# Substitutions in a nanobody designed against YbeY

The target is the rRNA maturation RNase YbeY from Candidatus Harrisonbacteria.

Target sequence: MKYGSVIVTEKKLEAYKKETAALVRRFLRLMGENDGYVEIYLVGNKFMEKNVLSFPAPNDVPRPDIKGKMLGEVYLNPIYIKSKKENFKYMLIHGLLHLLGYDHKRKTDRIVMEQKENELLVLLLDRQHPKKGKRT

Starting nanobody: QVQLQESGGGLVQAGGSLRLSCAGSGRDLSDFLLAWFRQAPGKEREFVSSIGFIGGYTVYRDSVKGRFTIARDNAANAVYLQMNSLKPEDTAVYYCAAQEAGSRDFYWGQGTQVTVSS

Structure prediction before any mutation:
């Protein structure tokens, strides 16, 4: 089952597509959202001068075109992220957590969300490797 | 605080057209998801159409697809619904709604009445 789509809005952003799709797929698996579907828009500074914006799927907006649970949309600007020397994977995880209901409006919520972000960043770097002796 | 005001409703014969407008104030809506809902008497409010953050994805209720077109004008802080080939079943109060990034909740307008006579 396809867990999402990555829409590239400018040619220079194509280089980020594979990494983004792979991270989203692993994120959804780790979070137990095996039926989840997300849309990621890779955008540049003409579109927004921000690192990431998330729109959790609003109540009562149907998506009959999607097989599975529509979680929402993330707008991610790799050019802005790079220019601010921020971590691309961290910003994507941050955006994805908002789709699952994490927020940082209160100090206690921010601490919980930051702890989760750090945990996920570590786990995604420690991804499971195929067993020795399996096909490459 | 976001305020939304709909306009452009009225009485129209079946097969006719109307253009609804929704003006936003209090905040710049360019980074909001904007939507139209409708509610007929005695029924629950139902989704009609939405348009995502700047240049974003449009969604239509199946019964209006091909007849209705949602559009946004960020310079005017507004969203529109062009309604063509209207049917009596489209009779309802139409509500503009706006979703801020990070929220599942909408800000709501007061509604504008659309009546389609046969």

All structures and binding outcomes here are computed, not measured.

## 1. Gly56 to Trp

The binder's Gly56, in CDR2, has no steady contact with the target. The predicted verdict on Trp is beneficial, and this variant becomes the template, the design that substitutions build on. The indole rests against target Thr9 and Phe47. That packing may help, or replacing a flexible glycine may simply steady the loop.

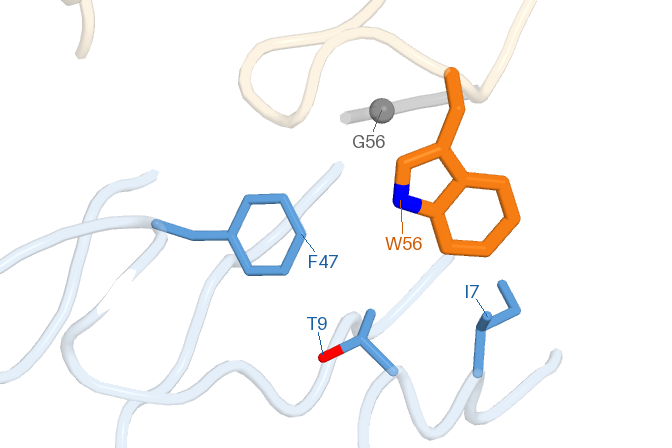
Gly56 to Trp, with the old binder laid onto the new pose: old residue gray, new side chain orange, and target Ile7, Thr9 and Phe47 blue. In every panel, a dashed line is a polar contact in that particular model; some don't hold up in repeat predictions, and the text doesn't count them.

## 2. Ile54 to Val

In CDR2, Ile54 lies against target Phe47 and Tyr75. With Val, predicted affinity moves downward, so the template stays. Val keeps both partners and also meets target Tyr41, so the contacts don't explain the drop.

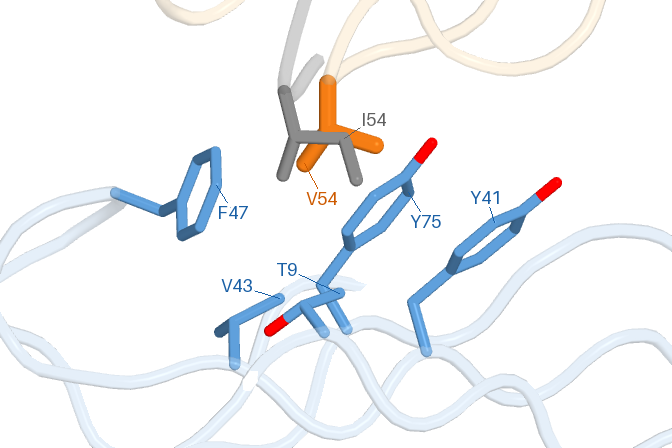
Ile54 to Val beside target Tyr41, Phe47 and Tyr75.

## 3. Arg104 to Lys

Arg104, in CDR3, leans on target Pro56 and hydrogen-bonds to the backbone of target Leu99. Modelled affinity is roughly maintained with Lys, and the template keeps Arg. Lys retains the proline contact but loses the hydrogen bond, suggesting that this bond contributes little.

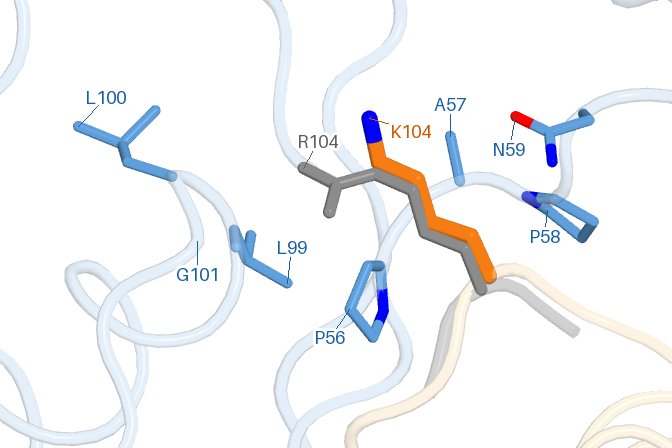
Arg104 to Lys near target Pro56 and Leu99.

## 4. Gly102 to Tyr

Gly102, in CDR3, forms a backbone-to-backbone hydrogen bond with target Ser54. Tyr makes the predicted hold tighter and joins the template. It preserves that bond, adds one to the backbone of target Val52, and contacts target Leu53, Ser54 and His98. The ring probably covers surface that glycine leaves exposed.

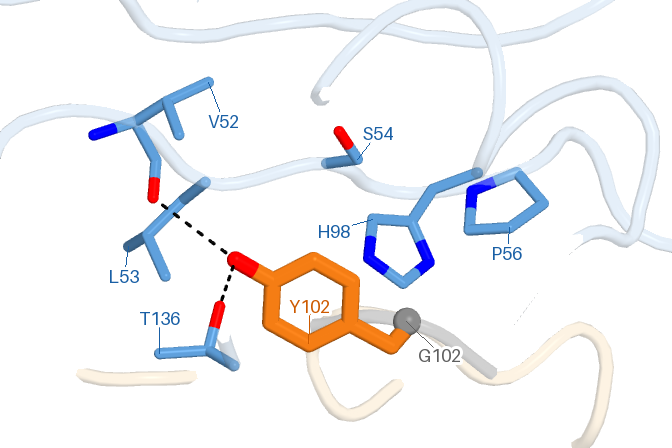
Gly102 to Tyr among target Val52, Leu53, Ser54 and His98.

## 5. Glu100 to Asp

Glu100, in CDR3, only grazes target Phe55. The computed verdict on Asp is strongly detrimental, and Glu stays. The variant cannot be placed on the target with confidence. So faint a contact doesn't explain this, though Glu may support the loop's shape.

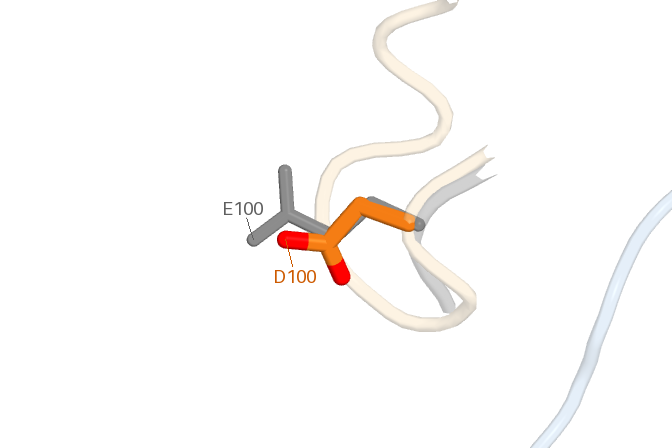
Glu100 to Asp, with the variant laid onto the earlier pose and no target residue close enough to draw.

## 6. Ala101 to Lys

Ala101, in CDR3, sits against target Phe55. With Lys, expected affinity falls steeply, so Ala stays. No reliable bound arrangement emerges. A long, charged side chain probably fits poorly where a methyl group meets an aromatic ring.

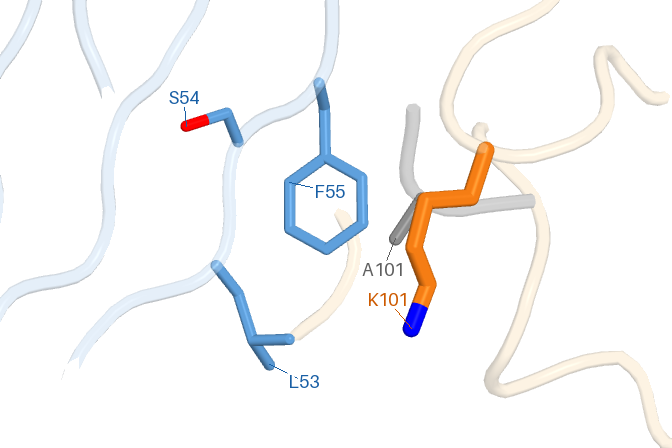
Ala101 to Lys beside target Leu53, Ser54 and Phe55.

## 7. Phe53 to Met and Tyr102 to Leu

Phe53, in CDR2, touches target Met48, Leu53, Phe55 and Tyr75, while the binder's Tyr102 engages target Val52, Leu53, Ser54 and His98. Predicted affinity is about maintained, and the template is unchanged.

Met keeps Phe's partners. Leu keeps the backbone bond to target Ser54 and the His98 contact, and binder Asp31 gains a salt bridge to target Lys50. Both positions seem to accept other hydrophobic residues, although opposing effects could be cancelling.

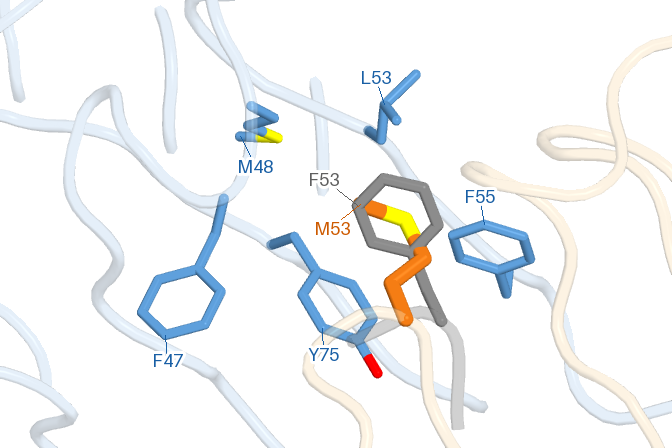
Phe53 to Met among target Met48, Leu53, Phe55 and Tyr75.

## 8. Tyr102 to Asn

The binder's Tyr102 covers target Leu53, Ser54 and His98 and bonds to the Val52 backbone. Asn makes the modelled hold looser, so Tyr stays. On the target, Asn keeps the Ser54 backbone bond and His98 contact and bonds to the Thr136 backbone, but loses Val52 and Leu53. A small polar group apparently cannot replace a larger nonpolar surface.

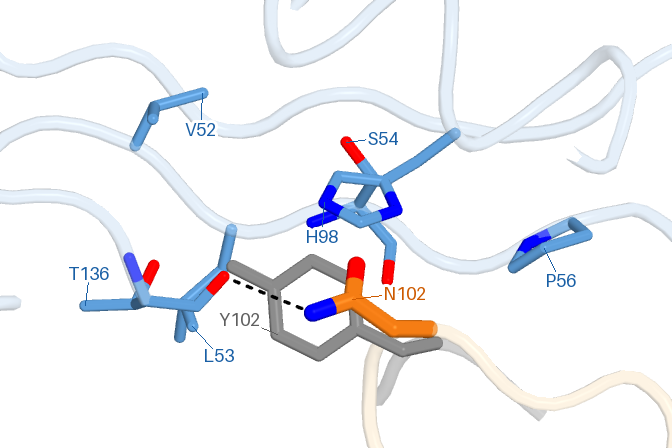
Tyr102 to Asn near target Val52, Ser54, His98 and Thr136.

## 9. Ala101 to Gly and Tyr102 to Glu

In CDR3, Ala101 meets target Phe55, and Tyr102 spans the target's Val52 to Ser54 stretch and His98. The pair is predicted to be detrimental and is dropped. Gly only brushes the target strand. Glu hydrogen-bonds to target Ser54 and His98 but gives up Val52 and Leu53. Reduced nonpolar packing is a plausible cause, through either substitution or both.

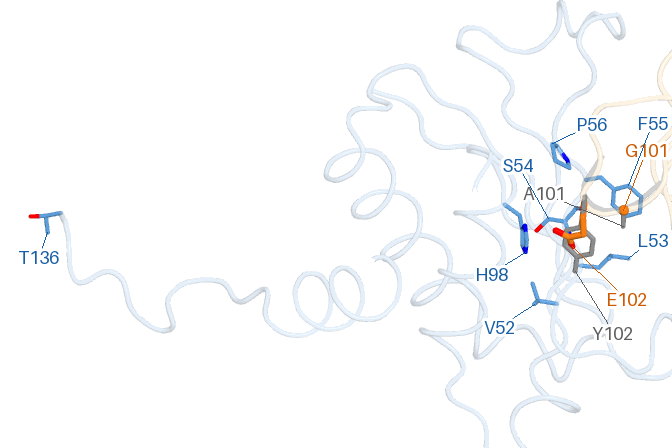
Ala101 to Gly and Tyr102 to Glu beside target Leu53, Ser54, Phe55 and His98.

## 10. Phe53 to Leu and Phe106 to Tyr

The binder's Phe53 contacts target Met48, Leu53, Phe55 and Tyr75, and Phe106, in CDR3, rests on target Pro58 and Val61. Under these substitutions, computed affinity moves upward, and both enter the template.

Leu keeps only target Phe55 and Tyr75, including its backbone's hydrogen bond to Tyr75, while Tyr106 retains its predecessor's partners. Neighboring contacts also shift, leaving no clear explanation and no way to credit either substitution alone.

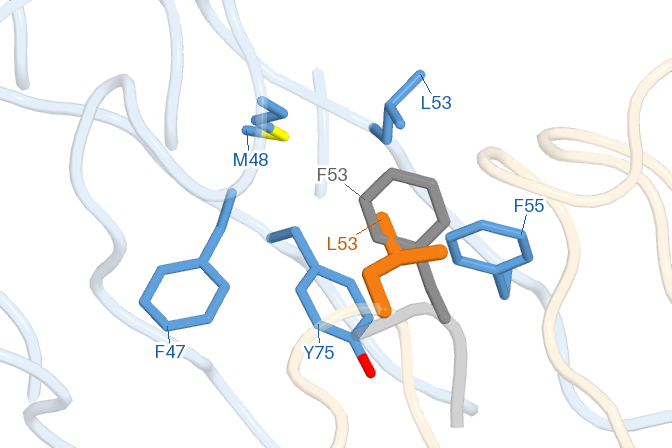
Phe53 to Leu among target Met48, Leu53, Phe55 and Tyr75.

## 11. Leu53 to Pro

The binder's Leu53 nestles against target Phe55 and Tyr75, with its backbone bonded to the latter. Predicted affinity is greatly worsened by Pro, so Leu stays. Pro touches both rings, but the hydrogen bond disappears. Phe, Met and Leu all make that bond, so proline's missing amide hydrogen and constrained backbone are likely causes.

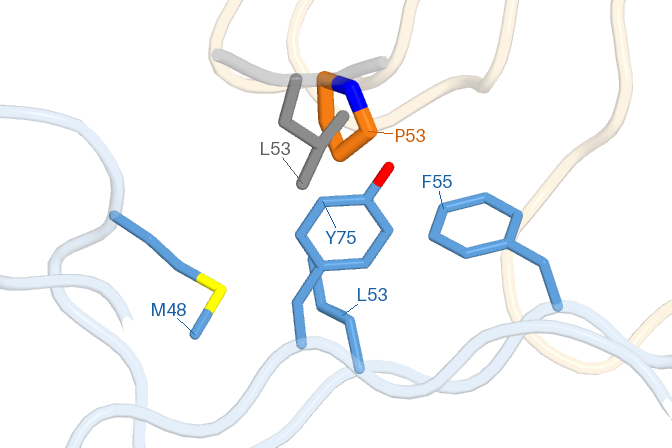
Leu53 to Pro beside target Phe55 and Tyr75.

## 12. Leu33 to Ile and Ile54 to Val

Leu33, in CDR1, touches target Phe55, Glu73 and Tyr75, and the binder's Ile54 now meets target Thr9 and Phe47. The expected hold is tighter, and both substitutions are carried forward.

Ile33 keeps only target Phe55, and Val54 keeps both partners. Elsewhere, binder Phe47 and Val59 pick up target Val61 and Arg63, respectively. Val54 alone is unfavorable in variant 2, so the gain may reflect Ile33 or the changed surroundings.

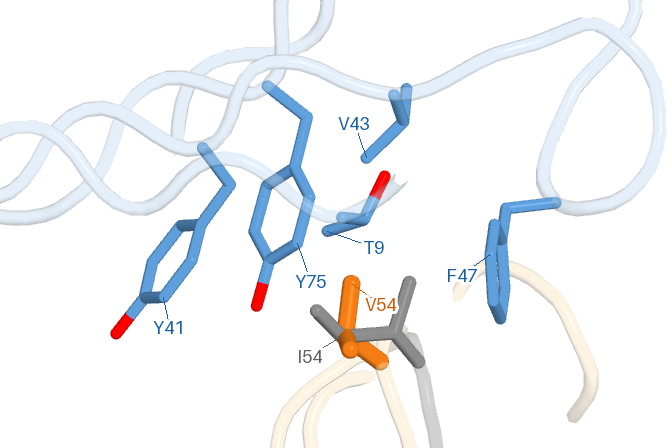
Ile54 to Val near target Thr9, Phe47 and Tyr75.

## 13. Val54 to Thr and Ala101 to Phe

The binder's Val54 lies against target Thr9 and Phe47, and its Ala101 against target Phe55. The modelled verdict is strongly detrimental, and neither substitution is kept.

The nanobody binds in a different pose, with Phe101 against target Phe47, Leu53, Phe55 and Tyr75, and Thr54 lacking steady contact. Together with the Lys result, this suggests little room at position 101, though Thr may share the blame.

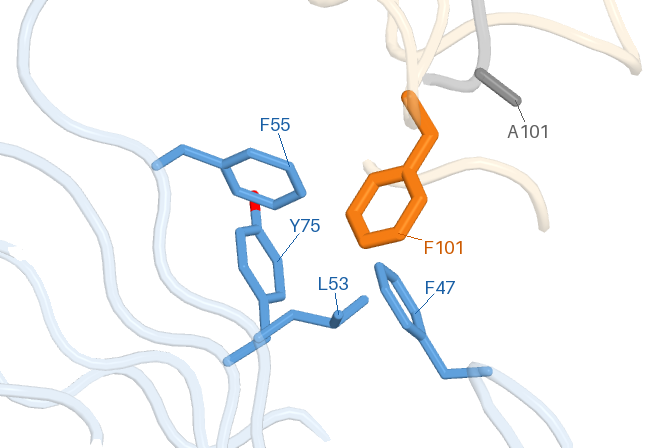
Ala101 to Phe near target Phe47, Leu53, Phe55 and Tyr75, with the old binder laid onto the new pose.

## 14. Ser103 to Glu and Asp105 to Gly

In CDR3, Ser103 just skims target Pro56, and Asp105 has no consistent target partner. Under this pair, predicted affinity rises, and both join the template.

Glu103 forms a salt bridge with target Lys105, Gly105 lightly touches target Asp60, and binder Arg104 gains a backbone bond with target Asn59. The new charge pair may help, as may removing an acid near Asp60, but their effects aren't separated.

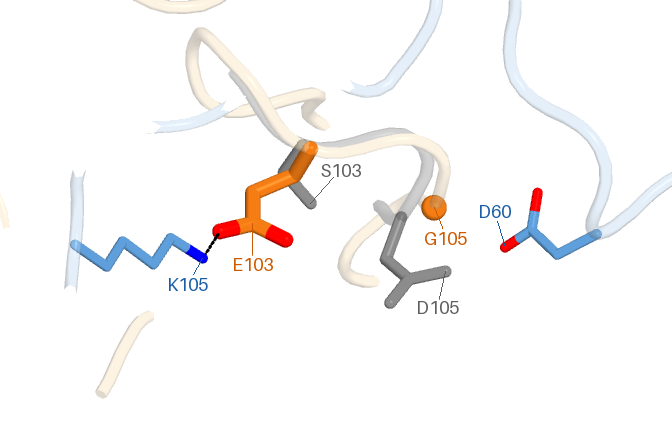
Ser103 to Glu and Asp105 to Gly with target Asp60 and Lys105.

## 15. Trp56 to Glu

In this template, the binder's Trp56 contacts only target Thr9. Computed affinity is essentially maintained with Glu, and Trp stays. Glu makes no lasting contact, while binder Tyr57 picks up Thr9. The indole looks dispensable here, so the gain in variant 1 may owe something to replacing glycine.

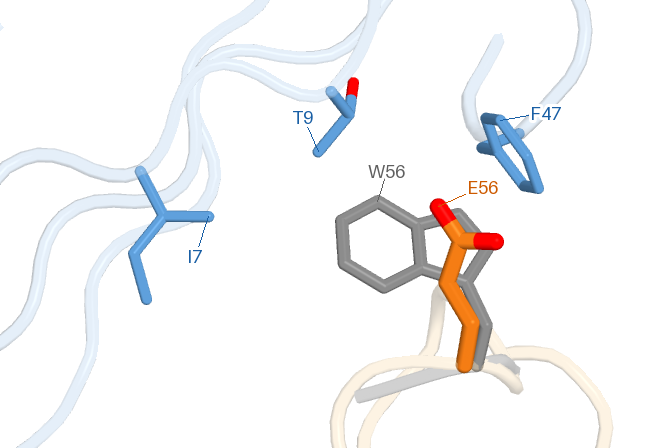
Trp56 to Glu near target Ile7, Thr9 and Phe47.

## 16. Asp31 to Asn

Asp31, in CDR1, forms a salt bridge with target Lys50 and touches target Leu53. Asn leaves the predicted hold looser, so Asp stays. The leucine contact survives, but the salt bridge is lost. Since the two side chains are similar in size, charge is probably what matters.

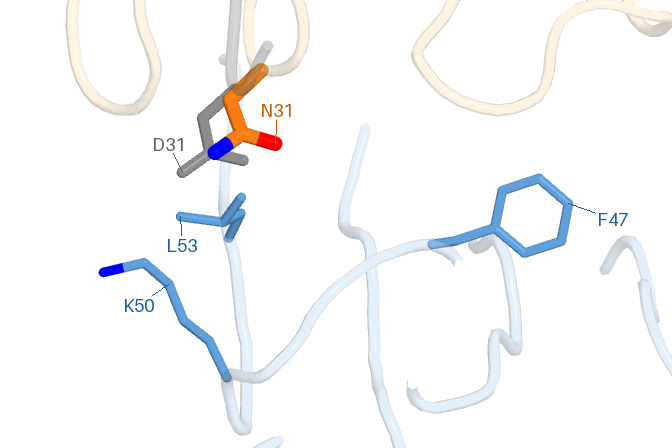
Asp31 to Asn beside target Phe47, Lys50 and Leu53.

## The resulting design and what the predictions favor

The best design is variant 14, predicted to bind far better than the start. It carries Leu33 to Ile, Phe53 to Leu, Ile54 to Val, Gly56 to Trp, Gly102 to Tyr, Ser103 to Glu, Asp105 to Gly and Phe106 to Tyr.

Final sequence: QVQLQESGGGLVQAGGSLRLSCAGSGRDLSDFILAWFRQAPGKEREFVSSIGLVGWYTVYRDSVKGRFTIARDNAANAVYLQMNSLKPEDTAVYYCAAQEAYERGYYWGQGTQVTVSS

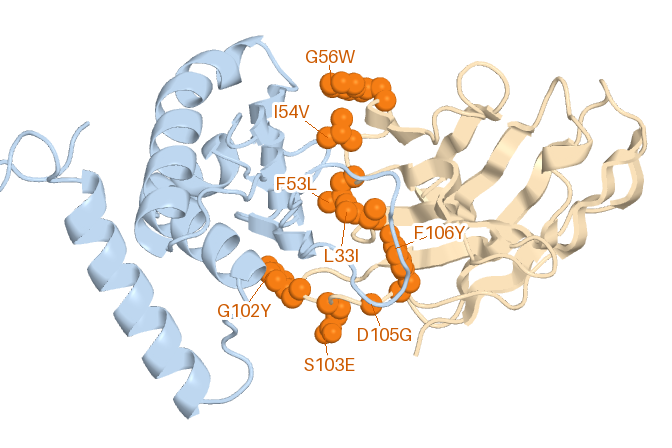
The final complex, with the target pale blue, the binder pale orange and side chains that differ from the start as orange spheres.

The predictions favor a hydrophobic center, with binder Ile33, Leu53, Val54 and a small Ala101 covering the target patch around Phe47, Phe55 and Tyr75. Backbone hydrogen bonds link binder position 53 to target Tyr75 and position 102 to target Ser54, and 102 does best with a large, mostly nonpolar side chain such as Tyr. Binder Gln99 and an aromatic residue at 106 meet target Pro58, while framework aromatics cover target Val61 and Arg63.

An acid at binder position 31 is favored opposite target Lys50, and possibly another at 103 opposite target Lys105. Position 56 tolerates Glu, and 104 tolerates Lys. The predictions disfavor proline at binder position 53, bulk at 101, a small polar residue at 102, neutralizing Asp31 and shortening Glu100, even though that residue hardly reaches the target.